A protein surface that mixes aromatic and aliphatic side chains with polar groups sets a binder a double problem: it must cover the greasy parts without depriving the polar ones of hydrogen bonds. The site considered here, on a phosphoheptose isomerase from Saprospiraceae, was such a surface, assembled from helices, strands and loops. All structures and binding effects described were computed, and none was measured.

The target had this sequence: MMYINTSSKQDVFDSVEEYLKSIDFPIRSIDNTRPWGGFFTFYEEAAPRFISQFYDKSQVKPEDFPEGAALSPKLLIVAPDQRLSWQYHFRRAEVWKCIFGNVTVRTSDTDEEKDSRILQTGDMIKLAQGERHRIIGNDNFGIIAEIWQHTDPNNPSNEDDIVRLQDDFGRK

The starting design was a 66-residue minibinder: RSEERFAVIYVRAKKTGKVYPALALVRELGDGRYRILQILVPKPPDLSDGWVELTEEELEEYLRAR

Modelled complex:
Amino acid sequence: MMYINTSSKQDVFDSVEEYLKSIDFPIRSIDNTRPWGGFFTFYEEAAPRFISQFYDKSQVKPEDFPEGAALSPKLLIVAPDQRLSWQYHFRRAEVWKCIFGNVTVRTSDTDEEKDSRILQTGDMIKLAQGERHRIIGNDNFGIIAEIWQHTDPNNPSNEDDIVRLQDDFGRK
Amino acid sequence: RSEERFAVIYVRAKKTGKVYPALALVRELGDGRYRILQILVPKPPDLSDGWVELTEEELEEYLRAR
Repeated sequence: MMYINTSSKQDVFDSVEEYLKSIDFPIRSIDNTRPWGGFFTFYEEAAPRFISQFYDKSQVKPEDFPEGAALSPKLLIVAPDQRLSWQYHFRRAEVWKCIFGNVTVRTSDTDEEKDSRILQTGDMIKLAQGERHRIIGNDNFGIIAEIWQHTDPNNPSNEDDIVRLQDDFGRK
Repeated sequence: RSEERFAVIYVRAKKTGKVYPALALVRELGDGRYRILQILVPKPPDLSDGWVELTEEELEEYLRAR
């Protein structure tokens, strides 16, 4: 039986922010304005602490986060019944760990939406540079611990490094 | 359905006595009371052998000493 969070998106963001403050984890920025939810960003120097806090040692191989890797940690808040764009990136790969609820994830090596799976709490998935993907919110809020693995250290990825192949909200 | 929400709670591991702030899912019971349904973050190993939520007095002391 799946628990249902009846709180508003703002209440969810407030609770997550309060939690991060309670453990003295510095927040770089909060964007709660996305139509599908939003996210917290953190400083790249905090990536080792972020991984220690949210990832399971048994799931992480040394090659996933090698010493000196350029990493950007984020927490994604995915609202029920919302879909992120069908998208890919030129200058990063990504690792996702679902830390609350579940989400549906679609992936493909092509522009066609193809593979679909449910990412349950505790599950981890790795997304290659250029791999097409989207997250779909299910019956409750999902929280994803996301790590950007920058693939060009001289030109790190950013929020503008995105190709949206399809978007429910009309964004390009 | 009973109202369910996220909350920050403070729990003490029974095995070690260590206090953790935690993000939890709770169910409102009315009159400001709630039932903890699930601890979401963190999930340290010493909570697996049981925990109790701090009382208000214990929480006040913990926060003051921190």

On the binder's first strand, Phe6 lay against the target's Val12, Phe100 and Ile143 and hydrogen-bonded through its backbone to Ser15, while Val8 met Glu18 and Tyr19. From the other strands, the binder's Leu23 covered the target's Ser15 and Tyr19, and its Leu25 and Leu40 rested on Phe100.

Together, the E3P and A7I changes increased the binder's predicted affinity for the target. In a binder loop, Glu3 had grazed the target's Thr6, and Pro3 also brushed Tyr3 and Asn5. Strand residue 7 remained at the fringe of the target's Ser15. New hydrogen bonds joined the binder's Glu4 to Asn140 and its Phe6 backbone to Ser7, and Val8 settled against Ser15. Proline and β-branched isoleucine may have steadied this segment, though neither could be credited alone. The mutant became the best design so far.

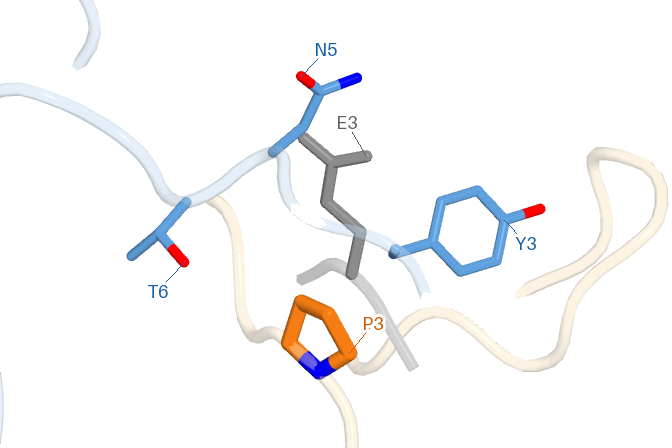
E3P beside the target's Tyr3, Asn5 and Thr6, with the old side chain gray, the new one orange and target residues blue. Throughout, dashed lines are the polar contacts of just the one model drawn; the discussion ignores those that don't recur across predictions.

The mutant carrying A22P and Q38N was predicted to be a far looser binder than the best design so far, and it had no reliable pose. On the binder's third strand, Gln38 had lain against the target's Phe100 and hydrogen-bonded to Thr121 and the Gly101 backbone. The shorter asparagine might not reach these partners. Proline, replacing an alanine that skimmed Tyr19, could also have disrupted the second strand.

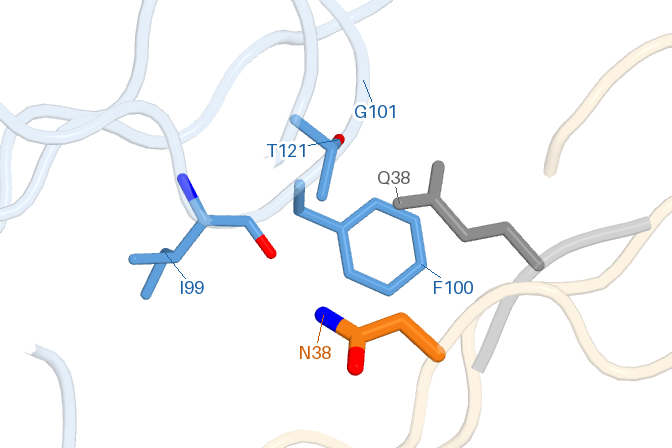
Q38N laid onto the earlier design's pose, with the target's Ile99, Phe100, Gly101 and Thr121.

When P21D and L40I were compared with the best design so far, predicted binding was far worse. The binder's Pro21 had rested on the target's Ser22, and Leu40 on Tyr19 and Phe100. The binder now sat differently, with Asp21 just reaching Glu45 and Pro48, and Ile40 against Pro62. Either the added charge or the altered branching could have disfavored the original fit.

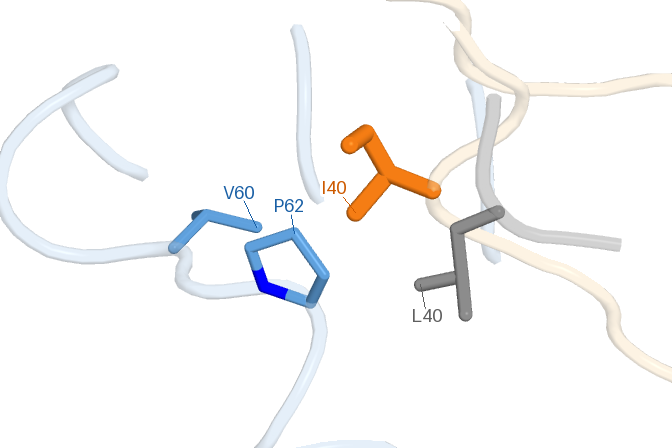
L40I with the target's Val60 and Pro62, the old binder laid onto the new pose.

With I7L and Q38G, the binder was expected to bind far less tightly, and no dependable pose emerged. Glycine removed the side chain that had reached the target's Phe100, Gly101 and Thr121, and it is also a poor strand former. That seemed the likelier cause, since Ile7 had only grazed Ser15, but the changes were not separated.

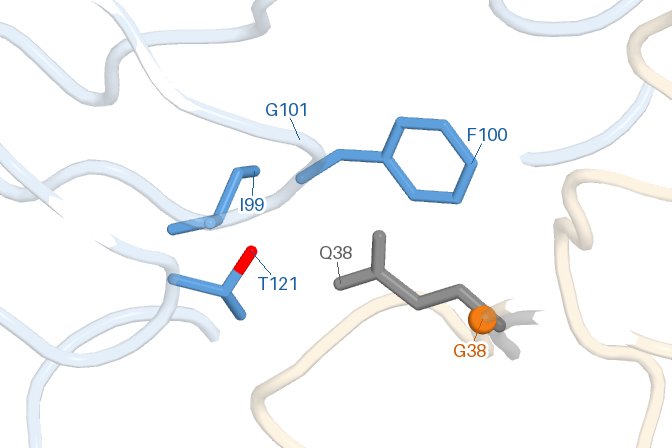
Q38G with the target's Ile99, Phe100, Gly101 and Thr121.

The F6L and A24P changes sharply decreased predicted affinity and left the binder's placement uncertain. Its Phe6 had covered the target's Val12, Phe100 and Phe141, whereas Ala24 had hardly met Phe100. Leucine kept position 6 hydrophobic, while proline removed a backbone hydrogen-bond donor within the second strand, so the result did not establish a need for the aromatic ring.

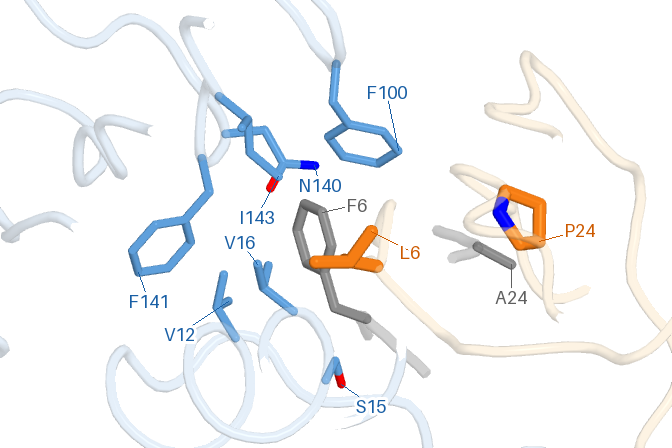
F6L and A24P with target residues including Val12, Ser15, Phe100 and Phe141.

The combination of L29V and Q38L gave a looser binder in the prediction. Binder position 29, on the second strand, had no lasting target contact in either form. Leu38 still lay on the target's Phe100 but could not hydrogen-bond to Gly101 or Thr121, which suggested that the glutamine's amide mattered as well as its bulk.

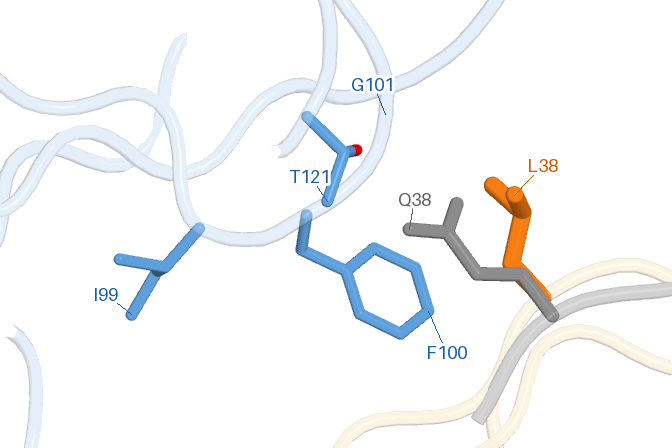
Q38L with the target's Ile99, Phe100, Gly101 and Thr121.

For the E4L mutant, computed binding was far worse. At the start of the binder's first strand, Glu4 had hydrogen-bonded to the target's Asn140. Leu4 instead leaned on Tyr3 and made a backbone hydrogen bond to Thr6, while the binder's Pro21 gained contact with Ile23. These additions apparently could not make up for the loss of the carboxylate.

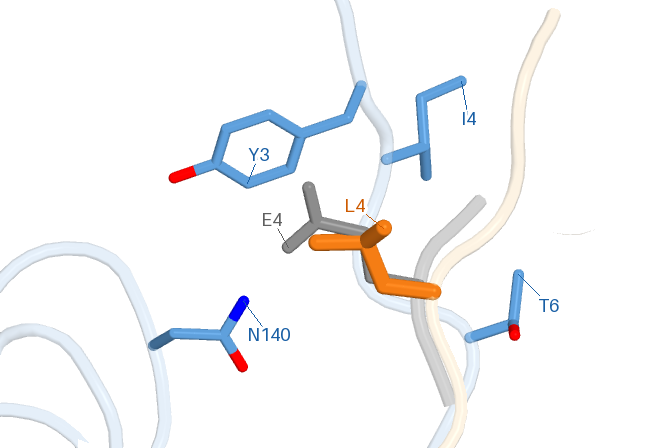
E4L with the target's Tyr3, Ile4, Thr6 and Asn140.

With Q38M and L40W, much weaker binding was expected, and the binder could not be placed with confidence. Methionine resembles glutamine in length but lacks the amide that had engaged the target's Gly101 and Thr121. Tryptophan may have been too large for the space Leu40 occupied against Tyr19 and Phe100. Either change could have been responsible.

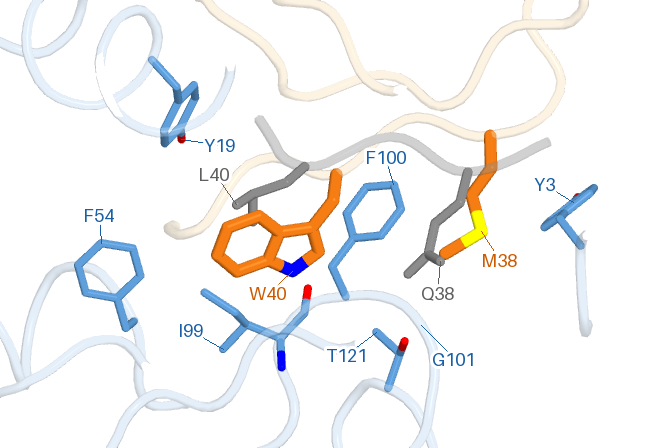
L40W and Q38M with target residues including Tyr19, Phe100, Gly101 and Thr121.

The R1M change increased predicted affinity. At the binder's N-terminus, Arg1 had made no persistent contact, whereas Met1 lightly touched the target's Tyr3. The binder's Glu4 gained a backbone-to-backbone hydrogen bond with Ser7 and its Leu23 reached Val16, although Val8 left Ser15. An uncharged side chain may have helped the terminus settle beside the target. This mutant became the best design so far.

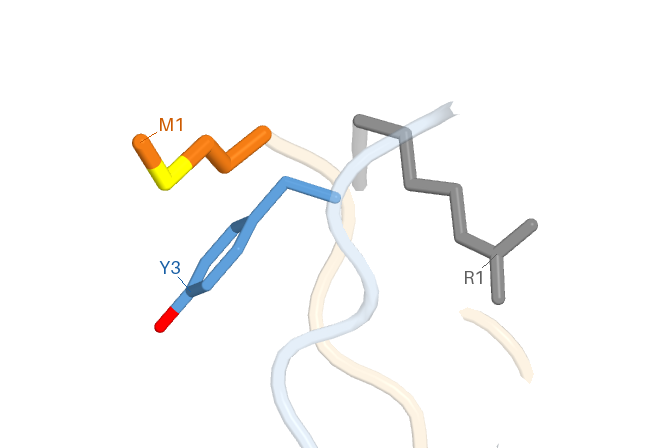
R1M with the target's Tyr3.

The L25R mutant was predicted to be a far looser binder than the best design so far and lacked a convincing pose. Leu25, on the binder's second strand, had rested on the target's Phe100. Arginine probably brought a charge that prefers water to a place better suited to a compact hydrocarbon.

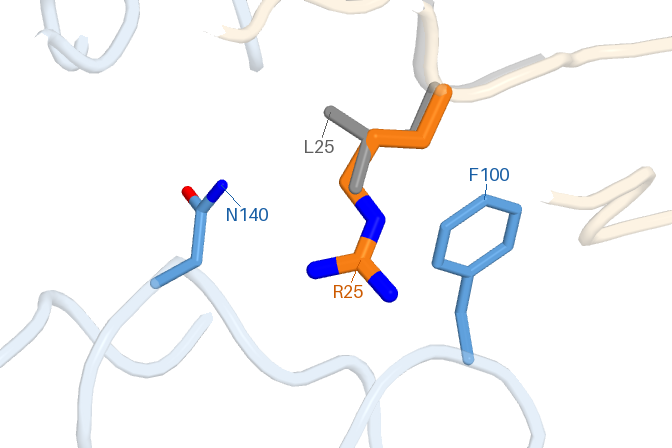
L25R laid onto the earlier design's pose, with the target's Phe100 and Asn140.

With F6I and D49E in place, predicted binding was judged better. The binder's Ile6 gave up contact with the target's Phe141 but kept Val12 and Phe100, along with the backbone hydrogen bonds to Ser7 and Ser15. Loop residue 49 stayed clear of the target, and the binder's Pro42 gained a backbone hydrogen bond to Gln53. The ring was thus dispensable, and isoleucine may have suited the strand, although its effect was not isolated. Both changes were carried forward in the new best design so far.

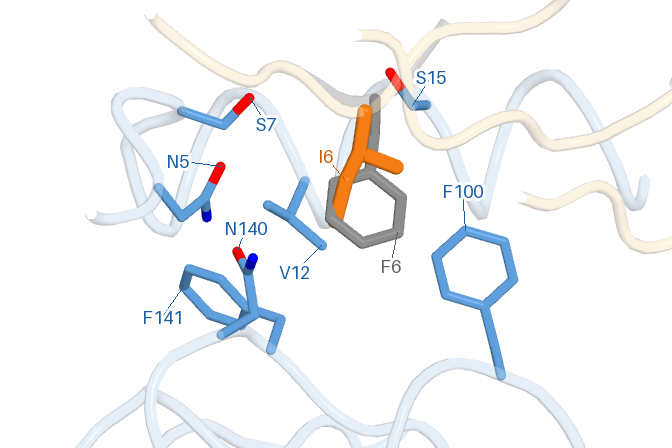
F6I with target residues including Ser7, Val12, Ser15, Phe100 and Phe141.

With L25R and E56A, the binder was expected to bind less tightly. Arg25 did lie against the target's Phe100, as Leu25 had, but the binder's Pro42 lost its hold on Tyr19 and Gln53. Position 56, in the binder's helix, made no stable target contact before or after. Arginine could evidently be accommodated, though seemingly at a cost elsewhere in the interface.

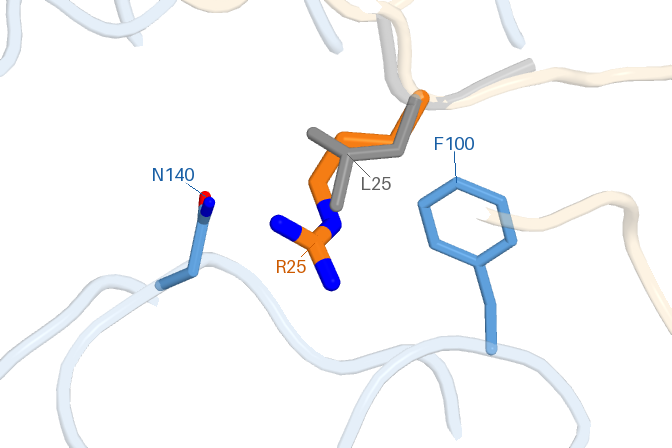
L25R with the target's Phe100 and Asn140.

On its own, in the design that now contained Ile6, the L25R change greatly decreased predicted affinity. No trustworthy pose remained, again suggesting that the target's Phe100 was better served by leucine. The contacts did not explain why adding E56A had softened the loss.

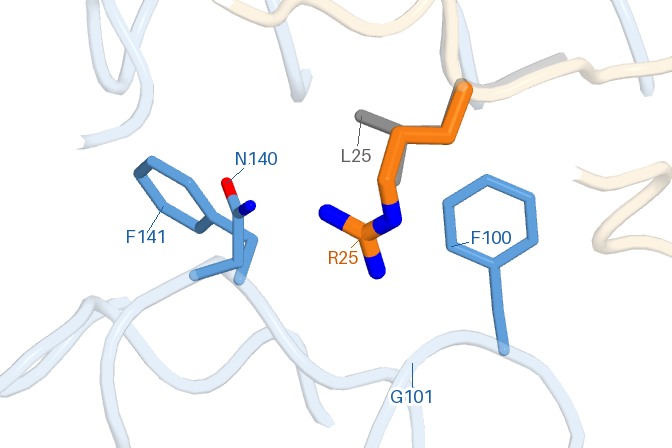
L25R laid onto the earlier design's pose, with the target's Phe100, Gly101, Asn140 and Phe141.

The I9V mutant was modelled as a looser binder. Neither side chain at this first-strand position held the target, yet the binder's Glu4 lost its bond to Asn140, and Ile6 lost Ser7 and Val12. New contacts, from the binder's Val41 to Tyr19 and Phe54 and from Arg66 to the Ser22 backbone, did not appear to compensate. Removing a methyl group may have shifted the binder's internal packing.

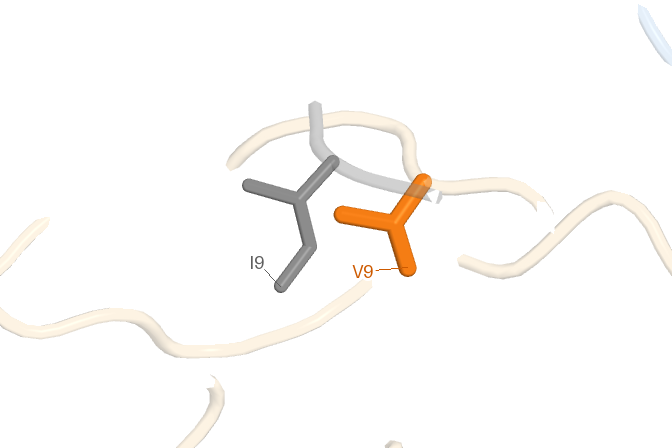
I9V, with no target residue close enough to be drawn.

For P44E with R66Q, predicted binding was about equivalent to that of the best design so far. In a binder loop, Glu44 grazed the target's Gln53, which Pro44 had not, while terminal residue 66 remained out of contact. The binder's Lys43 replaced Pro42 in bonding to Gln53, Tyr10 bonded to Glu18, and Pro21 met Tyr19. These gains perhaps offset the loss of the bond between Glu4 and the target's Asn140. The changes were not kept.

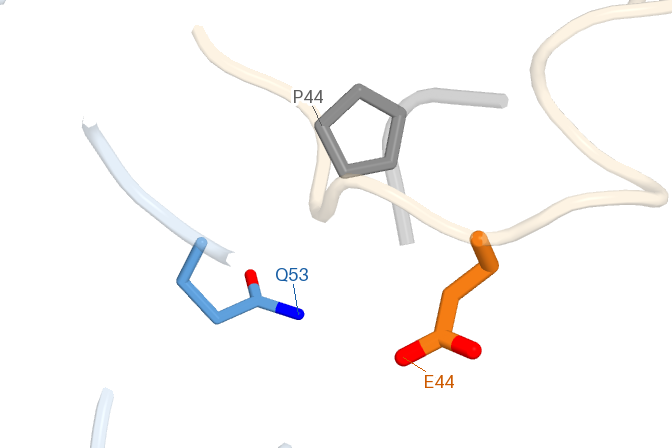
P44E with the target's Gln53, the old binder laid onto the new pose.

With L25R and P45A, the binder was expected to bind far less tightly and had no credible pose. The binder's Pro45, in a loop, had made no steady contribution to the interface. Removing Leu25 from the target's Phe100 was the likelier cause, because L25R alone had given the same result.

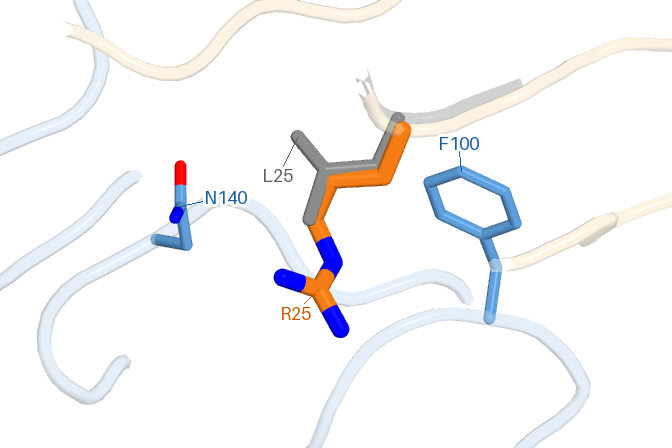
L25R laid onto the earlier design's pose, with the target's Phe100 and Asn140.

The best design overall combined R1M, E3P, F6I, A7I and D49E. It had a confidently modelled interface and was predicted to bind far better than the starting design.

Its sequence was: MSPERIIVIYVRAKKTGKVYPALALVRELGDGRYRILQILVPKPPDLSEGWVELTEEELEEYLRAR

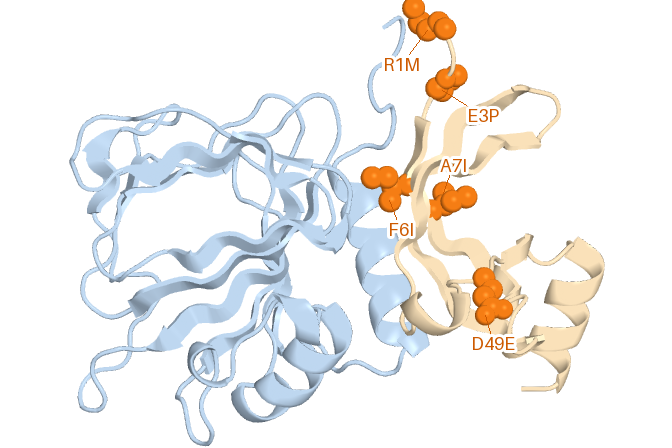
The whole final complex, with the target pale blue, the binder pale orange and side chains that differ from the start as orange spheres.

The predictions favored a hydrophobic cover over the target's Phe100 and the neighboring helix bearing Val12, Ser15, Val16 and Tyr19. The binder's Ile6, Val8, Leu23, Leu25 and Leu40 supplied it, flanked by Pro21 and Pro42. Polar groups secured the margins: Gln38 reached the target's Gly101 and Thr121, Glu4 reached Asn140, and the binder's backbone bonded to Thr6, Ser7, Ser15 and Gln53. Methionine was preferred to arginine at the binder's N-terminus, and isoleucine to valine at position 9, away from the interface.

The clearest things to avoid were arginine at binder position 25 and leucine at position 4. Replacing Gln38, Leu40 or Pro21, or putting proline at strand positions 22 or 24, was also disfavored, although each was tested only alongside another change.